Side-chain requirements of a nanobody against a YlbF family regulator

The starting design is a 121-residue nanobody that lies across a helical surface of its target, a YlbF family regulator from a Gemmatimonadota bacterium. All structures and outcomes described here are model predictions, not experimental results.

Target sequence: MSALLNMAKDLGGALARTDEYQALRRAIRAADEDEDLTRLRQEMDGLEGRVSEALRAGQEPEEALAEQYNDTFGRLQTNASYQRLVAAQSNFDKVLMRVNETITRGLEEGGESRIILPS

Starting nanobody: EVQLVESGGGLVQPGGSLRLSCAASGRISSILAMGWFRQAPGKGRELVASIYSGNDDTYYPDSVEGRFTISRDNAKRMVYLQMNSLRAEDTAVYYCAAKVSPLGLLRYDYWGQGTQVTVSS

This is the structural model for those sequences.
Amino acid sequence: MSALLNMAKDLGGALARTDEYQALRRAIRAADEDEDLTRLRQEMDGLEGRVSEALRAGQEPEEALAEQYNDTFGRLQTNASYQRLVAAQSNFDKVLMRVNETITRGLEEGGESRIILPS
Amino acid sequence: EVQLVESGGGLVQPGGSLRLSCAASGRISSILAMGWFRQAPGKGRELVASIYSGNDDTYYPDSVEGRFTISRDNAKRMVYLQMNSLRAEDTAVYYCAAKVSPLGLLRYDYWGQGTQVTVSS
């Protein structure tokens, strides 16, 4: 048991030293510190509330509201901090997927596999 | 809060095609990635496609690459899964999922109720 847990900790340390993880941590910090992104998210919260109100009333949102929503959403998606965060997440997720596939291969080669349901 | 609703599942013959749709509502501006997962009876959930917000990076496992295509329509707040060359082994409940947490490893935070796809001759 302790040898297995030490191997897992070593894996975590190796993951933390990847360029992908370091870029993700920097991107998270940059996004948290970006006042424009924070403002855009706040504007989106208000707009999403108004869109929800229209839909609960059985109506499509008014054309001006829909335009404002789409314009603000587009600005959020093109925000440099947001784009870097999404790219960094994608890159690190690829590393994690390869690690997960390697663990799965190890289980299969080591005998009867135990299936752990993802949550 | 994000709500996801899948549709488009059904019964199809081997070699056939289906297109699944996922409608997203709520705080969709917080989404970093959308994914399609499947779960056959008695098995765990398996990611079959993902697409990242803003840059349209996609991922497919080997089991479906070349056969499945994920796409997004931001104006309609929709994500699609085009499934071609379907096989009996693709039979499963398909779930749409959204990732909003950057440090959750491979975890997705919001899930739809699922849509059944059955491939049977």
């Amino acid at each position: 048991m302790s040898a297995l847990l030490n191997m897992a900790k070593d894996l975590g340390g190796a993951l933390a030293r990847t360029d992908e993880y370091q870029a993700l941590r920097r991107a998270i910090r940059a996004a948290d510190e970006d006042e424009d992104l924070t403002r855009l998210r706040q504007e989106m919260d208000g707009l999403e509330g108004r869109v929800s109100e229209a839909l609960r009333a059985g109506q499509e949102p008014e054309e001006a509201l829909a335009e404002q929503y789409n314009d603000t959403f587009g600005r959020l998606q093109t925000n440099a901090s947001y784009q870097r965060l999404v790219a960094a997440q994608s890159n690190f997720d690829k590393v994690l997927m390869r690690v997960n596939e390697t663990i799965t291969r190890g289980l299969e080669e080591g005998g009867e596999s135990r299936i752990i349901l993802p949550s | 809060e994000v709500q996801l609703v899948e549709s488009g599942g059904g019964l199809v013959q081997p070699g056939g095609s289906l297109r699944l749709s996922c409608a997203a509502s709520g705080r969709i501006s917080s989404i970093l990635a959308m994914g399609w997962f499947r779960q056959a009876p008695g098995k765990g959930r398996e990611l079959v496609a993902s697409i990242y917000s803003g840059n349209d990076d996609t991922y497919y496992p080997d089991s479906v690459e070349g056969r499945f295509t994920i796409s997004r329509d931001n104006a309609k707040r929709m994500v699609y899964l085009q499934m071609n060359s379907l096989r009996a082994e693709d039979t499963a409940v398909y779930y749409c999922a959204a990732k909003v947490s950057p440090l959750g490893l491979l975890r997705y935070d919001y899930w739809g109720q699922g849509t059944q796809v059955t491939v049977s001759s």

Numbering runs sequentially along each chain and follows no antibody scheme. In CDR1, binder R27 and S29 meet the target's acidic D45 and E48, and S29 also rests against target M44 and F73. In CDR2, binder Y52, D57 and Y59 follow the target helix from V86 to E101. In CDR3, binder K99 pairs with target D93, P102 and L103 lean on target I28, and L106 covers target L96 and M97. Each variant is built on and compared with the baseline, the best design so far.

1. I28V+P102E changes binder I28, whose backbone hydrogen-bonds to target E48, and P102, which touches target I28 and bonds through its backbone to target Q89. The variant is predicted to bind more loosely than the baseline. Both backbone bonds persist and E102 also reaches target L85, but binder I31 loses its backbone bond to target Y82. A carboxylate is probably ill suited to these nonpolar neighbours, although its effect is not isolated.

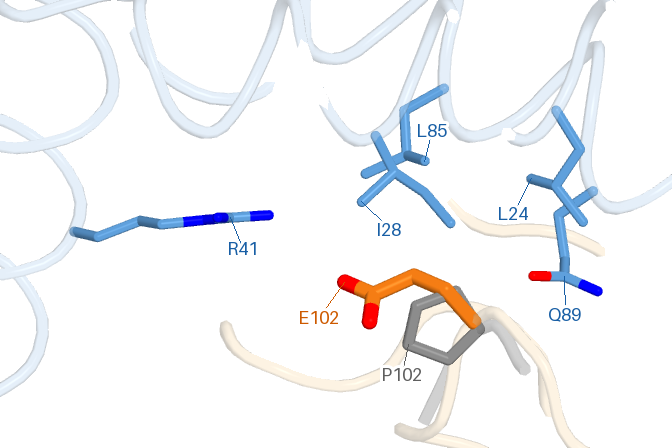
P102E beside target I28, L85 and Q89, with the old side chain gray, the new one orange and target residues blue. Each close-up shows one of several predicted models, with close polar atoms joined by dashes; the text goes by what most predictions agree on, which may be fewer bonds.

2. R27D+Y59V+R107D replaces R27, salt-bridged to target D45; Y59, which lies on target M97 and hydrogen-bonds to E101; and R107, which has no stable contact. For this combination, modelled binding is much looser. The nanobody cannot be placed reliably, so its new contacts are unknown. An acid facing target D45 and the missing tyrosine are both plausible causes.

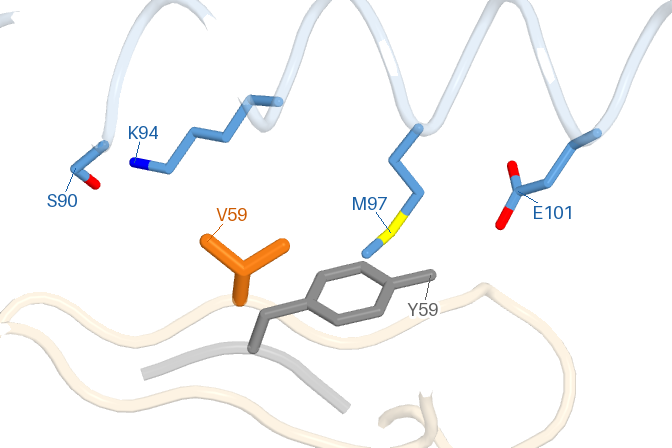
Y59V with target S90, K94, M97 and E101.

3. R27E+R107K again alters the partner of target D45, with a conservative change at the non-contacting R107. Set against the baseline, its computed binding is inferior. E27 only grazes target D45 and E48, and binder I28 loses its backbone bond to E48. The likely reason is that repulsion between acids replaces a salt bridge.

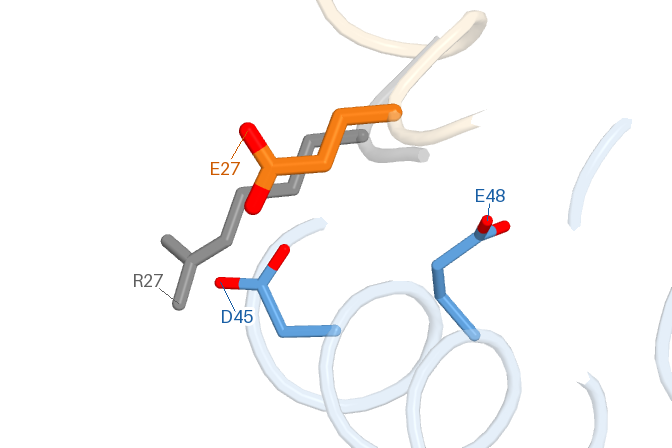
R27E with target D45 and E48.

4. G26A+Y52V+P102I changes G26, at the fringe of target E48; P102, beside target I28 and Q89; and Y52, which spans target V86, Q89, S90 and D93 and hydrogen-bonds to the last. The prediction is a large loss for binding. No dependable model of the complex emerges. Valine has neither the reach nor the hydroxyl of tyrosine, making Y52V a reasonable suspect, though any of the mutations may contribute.

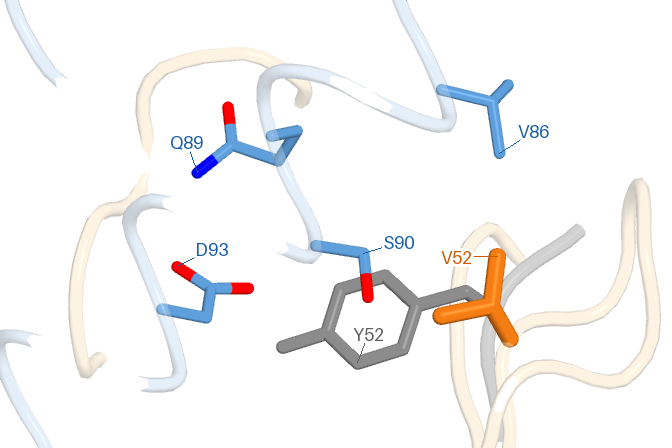
Y52V with target V86, Q89, S90 and D93.

5. L103G removes a CDR3 side chain that rests on target R25 and I28. The variant is predicted to bind more tightly and becomes the baseline. The G103 backbone now bonds to target Q89 in place of the P102 backbone, while binder I31 loses its bond to target Y82 and L32 its packing against target L85. Glycine's flexibility may let the loop settle more comfortably against Q89, outweighing the lost contacts.

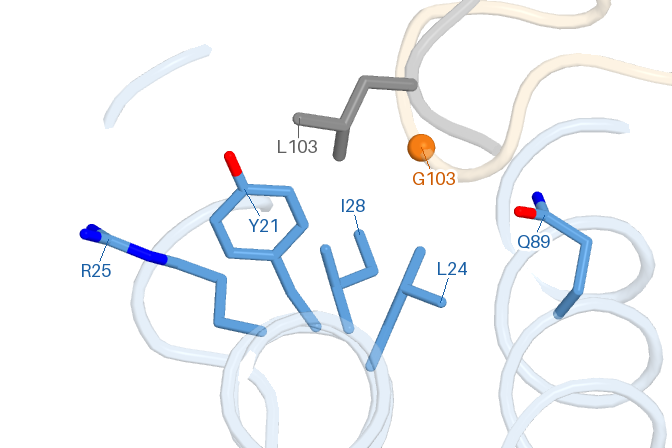
L103G with target R25, I28 and Q89.

6. R27W+S29H+S53E alters the salt bridge of R27 to target D45, the fit of S29 among target M44, E48 and F73, and the hydrogen bond of S53 to target Y82. With these mutations, modelled binding is looser. W27 lies against target D45 and E48, H29 bonds to D45 instead of E48, and E53 bonds to target Q77. Binder I31 regains target Y82, but K99 loses its bridge to target D93. The new contacts apparently fail to repay the lost charge pairs and serine bonds.

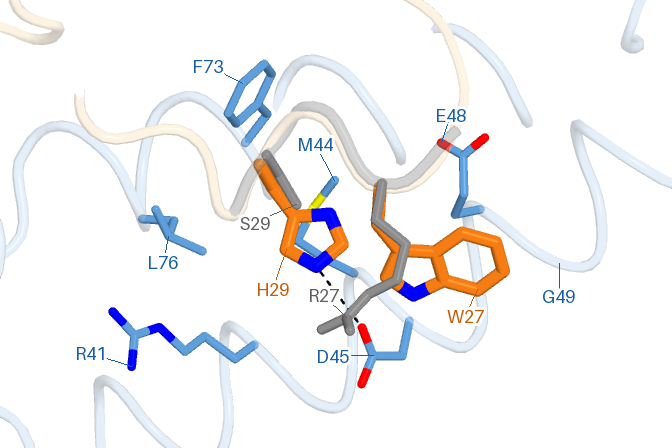
S29H and R27W with target M44, D45, E48 and F73.

7. P102H replaces the proline now seated on target I28 and L85. Compared with the baseline, its predicted binding is inferior. Histidine keeps both neighbours, yet the bridge from binder K99 to target D93 disappears. Proline's rigid ring may therefore help hold CDR3 in a shape that serves other contacts.

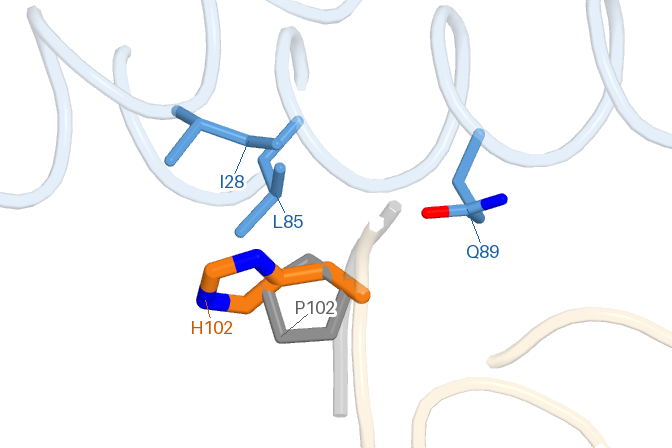
P102H with target I28, L85 and Q89.

8. L32N+G103Q changes L32, in light contact with target Y82, L85 and V86, and G103, backbone-bonded to target Q89. The pair amounts to a large predicted loss. Q103 keeps that bond and N32 still brushes target Y82 and V86, so the contacts do not explain the size of the decline.

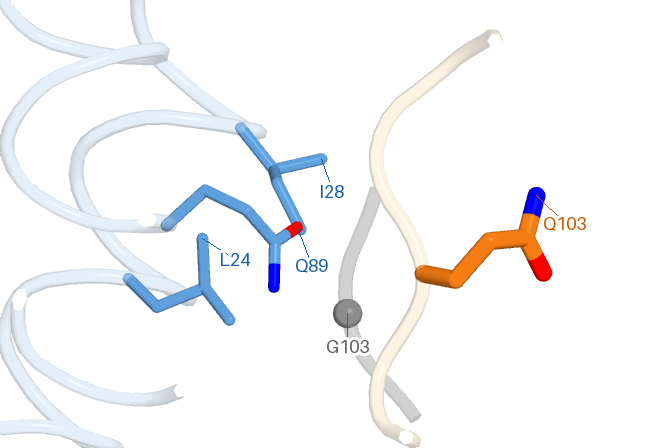
G103Q with target L24, I28 and Q89.

9. R27M+I28K+L32I replaces the arginine paired with target D45 and two lightly engaged binder residues: I28, near target E48 and Y69, and L32, near target Y82, L85 and V86. Binding is expected to be much looser than the baseline's. I32 gains contact with target Q89, but M27 and K28 merely skim the acidic patch, and binder S29 loses its bonds to target E48 and its contact with F73. This suggests that CDR1 has been unseated.

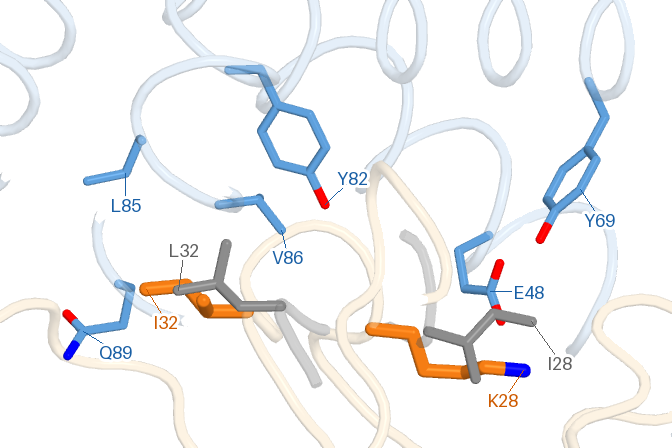
L32I and I28K with target E48, Y69, Y82 and Q89.

10. I28T+G103L changes binder I28, marginally touching target E48 and Y69, and restores leucine where G103 bonds to target Q89. For this pair, computed binding is looser. T28 bonds to target E48 and Y69, L103 returns to target R25 and I28, and binder L32 regains target L85. The backbone bond to target Q89 shifts back to P102. Reversing the gain of variant 5 is the likely cost, despite the added contacts.

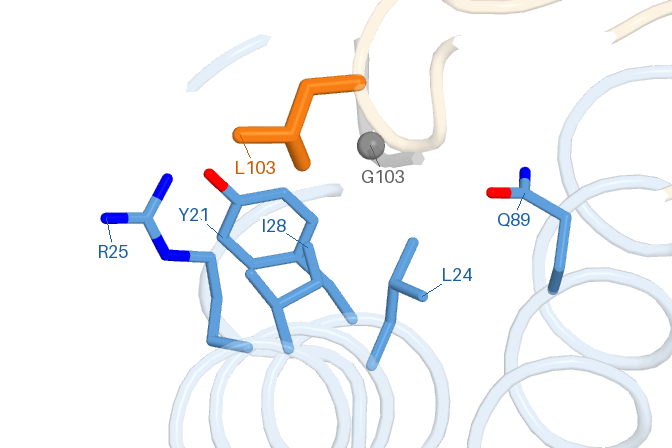
G103L with target R25, I28 and Q89.

11. G54N+L105I modifies two peripheral residues, G54 near target Q77 and Q83, and L105 near target L96. Set against the baseline, its modelled binding is inferior. N54 bonds to the backbone of target Q83 and touches V86, and I105 settles on target L96, but binder L106 no longer packs against target D93. That loss may outweigh the gains, though neither mutation can be singled out.

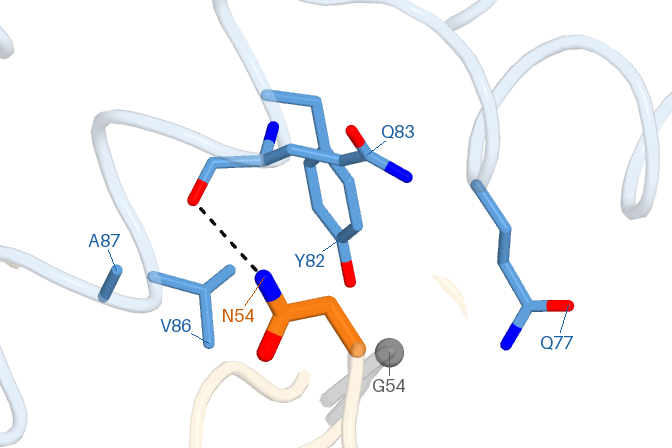
G54N with target Q77, Q83 and V86.

12. S30R+M34V+G54P changes S30 and M34, neither in sustained contact with the target, and G54, at the edge of target Q77 and Q83. The prediction is a gain for binding, and all three mutations enter the baseline. R30 forms a salt bridge with target D45, P54 nestles against target Q77, Y82 and V86, and binder I31 and L32 engage target Y82. V34 stays out of contact. Both the charge pair and the compact ring plausibly help, but their shares are unresolved.

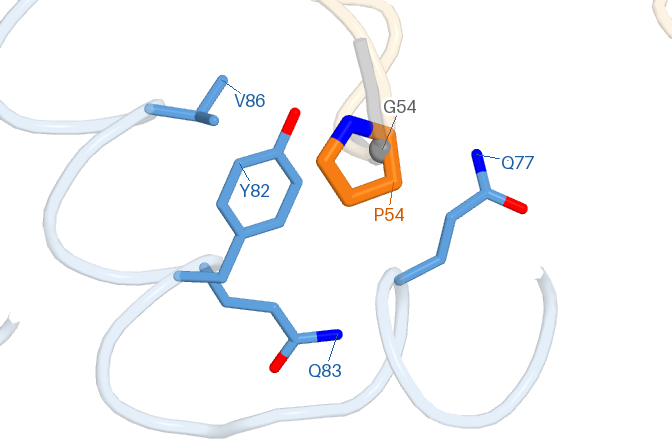
G54P with target Q77, Y82, Q83 and V86.

13. I28T alone changes a binder residue whose backbone now bonds to target E48. Its predicted binding is about the same as that of the baseline, which is retained. T28 keeps the bond, although binder I31 loses its own to target Y82. A backbone contact presumably tolerates this substitution, which supports G103L as the liability in variant 10.

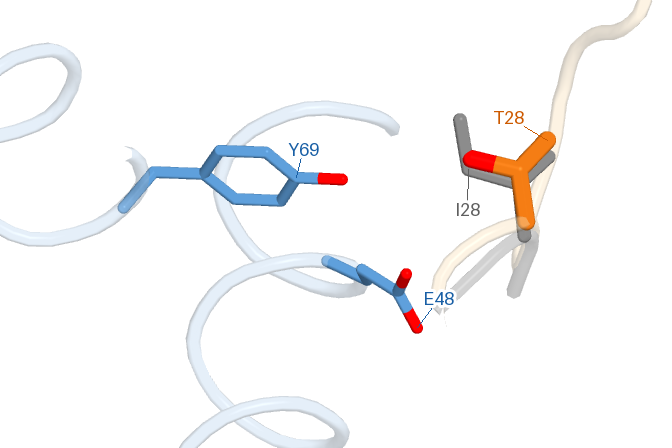
I28T with target E48 and Y69.

14. R27H+I28Y+Y52T changes R27, now only brushing target D45 and E48; binder I28, backbone-bonded to E48; and Y52, spread from target V86 to D93. Here, modelled binding is looser. H27 engages both acids, Y28 adds target F73, and binder Y59 and R77 reach target K94 and Y69, respectively. However, T52 retains only target V86, while binder S53 loses its bond to target Q77 and D57 its packing against target S90. The erosion of CDR2 contacts probably dominates.

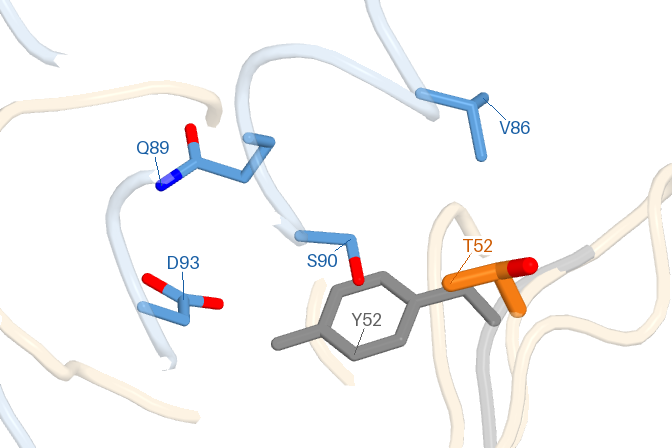
Y52T with target V86, Q89, S90 and D93.

15. K99R exchanges the lysine that lies against target Q89 and pairs with D93. Compared with the baseline, its computed binding is essentially indistinguishable, and it is not adopted. Arginine reproduces both contacts, while binder I31 and L32 loosen from target Y82. Either cation appears adequate here.

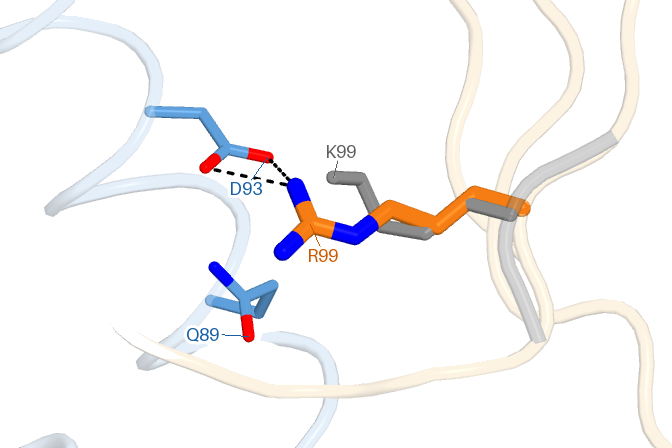
K99R with target Q89 and D93.

16. N55G+K99R combines the same exchange opposite target Q89 and D93 with removal of an asparagine that skims target V86 and A87. This is a predicted gain, and both mutations are carried forward. G55 makes no lasting contact, R99 keeps the salt bridge, and binder P54 extends to target Q83. Binder I31 and L32 again loosen from target Y82, and D57 loses a bridge to target K94. Comparison with variant 15 points to N55G, alone or in concert with R99, perhaps because glycine eases the turn after P54.

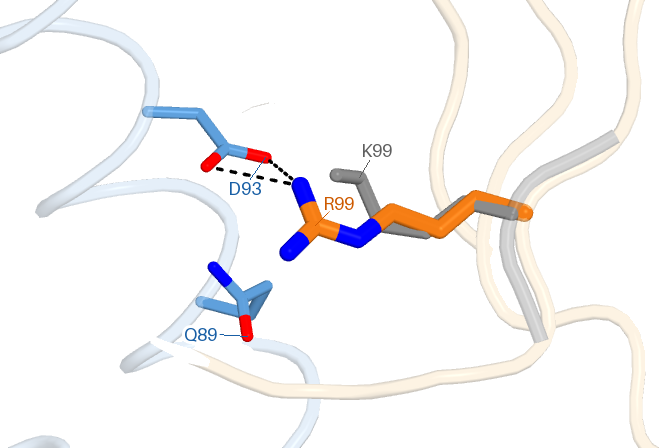
K99R, from N55G+K99R, beside target Q89 and D93.

17. L32T+R99H changes L32, loosely adjacent to target Y82, V86 and Q89, and R99, the partner of target Q89 and D93. The variant is expected to bind more loosely than the baseline. T32 packs against target Y82 and V86, and binder L105 against target L96, but H99 scarcely reaches its partners. Binder Y52 also loses target Q89, and P102 loses target I28. Histidine, shorter and mostly uncharged, is probably a poor match for the aspartate.

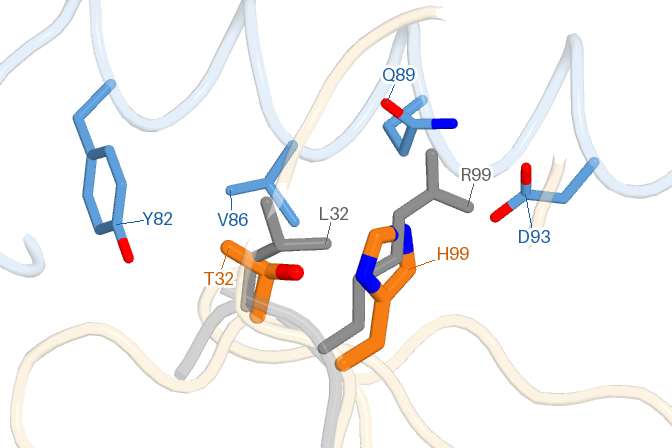
L32T and R99H with target Y82, V86, Q89 and D93.

The best design overall is variant 16, which carries S30R+M34V+G54P+N55G+K99R+L103G. Its interface is modelled with confidence, and its predicted binding is far better than that of the starting design.

Final sequence: EVQLVESGGGLVQPGGSLRLSCAASGRISRILAVGWFRQAPGKGRELVASIYSPGDDTYYPDSVEGRFTISRDNAKRMVYLQMNSLRAEDTAVYYCAARVSPGGLLRYDYWGQGTQVTVSS

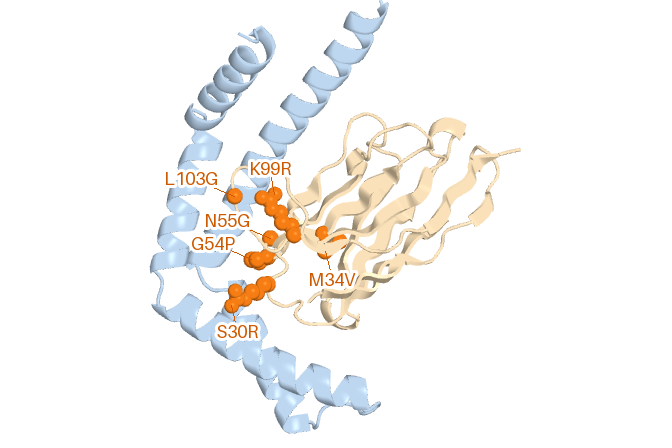
The whole final complex, with the target pale blue, the binder pale orange and side chains that differ from the start as orange spheres.

At the target's acidic D45 and E48, the predictions favor a positively charged CDR1. The best design has arginines at binder positions 27 and 30, even though R30 lies close to the like charge of target R41, and a small serine at 29 that bonds to E48 beside target M44 and F73. Along the target helix from V86 to E101, they favor keeping tyrosines at binder positions 52 and 59, which combine broad packing with hydrogen bonds. Binder D57 meets target S90 and binder L47 and L106 cover target M97, although these three are never varied. Near target Y82 and Q83, the preferred CDR2 turn has proline at 54 followed by glycine.

In CDR3, the predictions favor lysine or arginine at 99 for target D93, proline at 102 against target I28 and L85, and glycine at 103 with its backbone bonded to target Q89. Histidine at 102 and leucine at 103 are best avoided. On the weaker evidence of combined mutations, so are acids at binder position 27, small residues in place of either tyrosine, replacements of L32 and histidine at 99. Added contacts alone are a poor guide, since several variants gain them and still lose predicted affinity when established salt bridges or packing give way.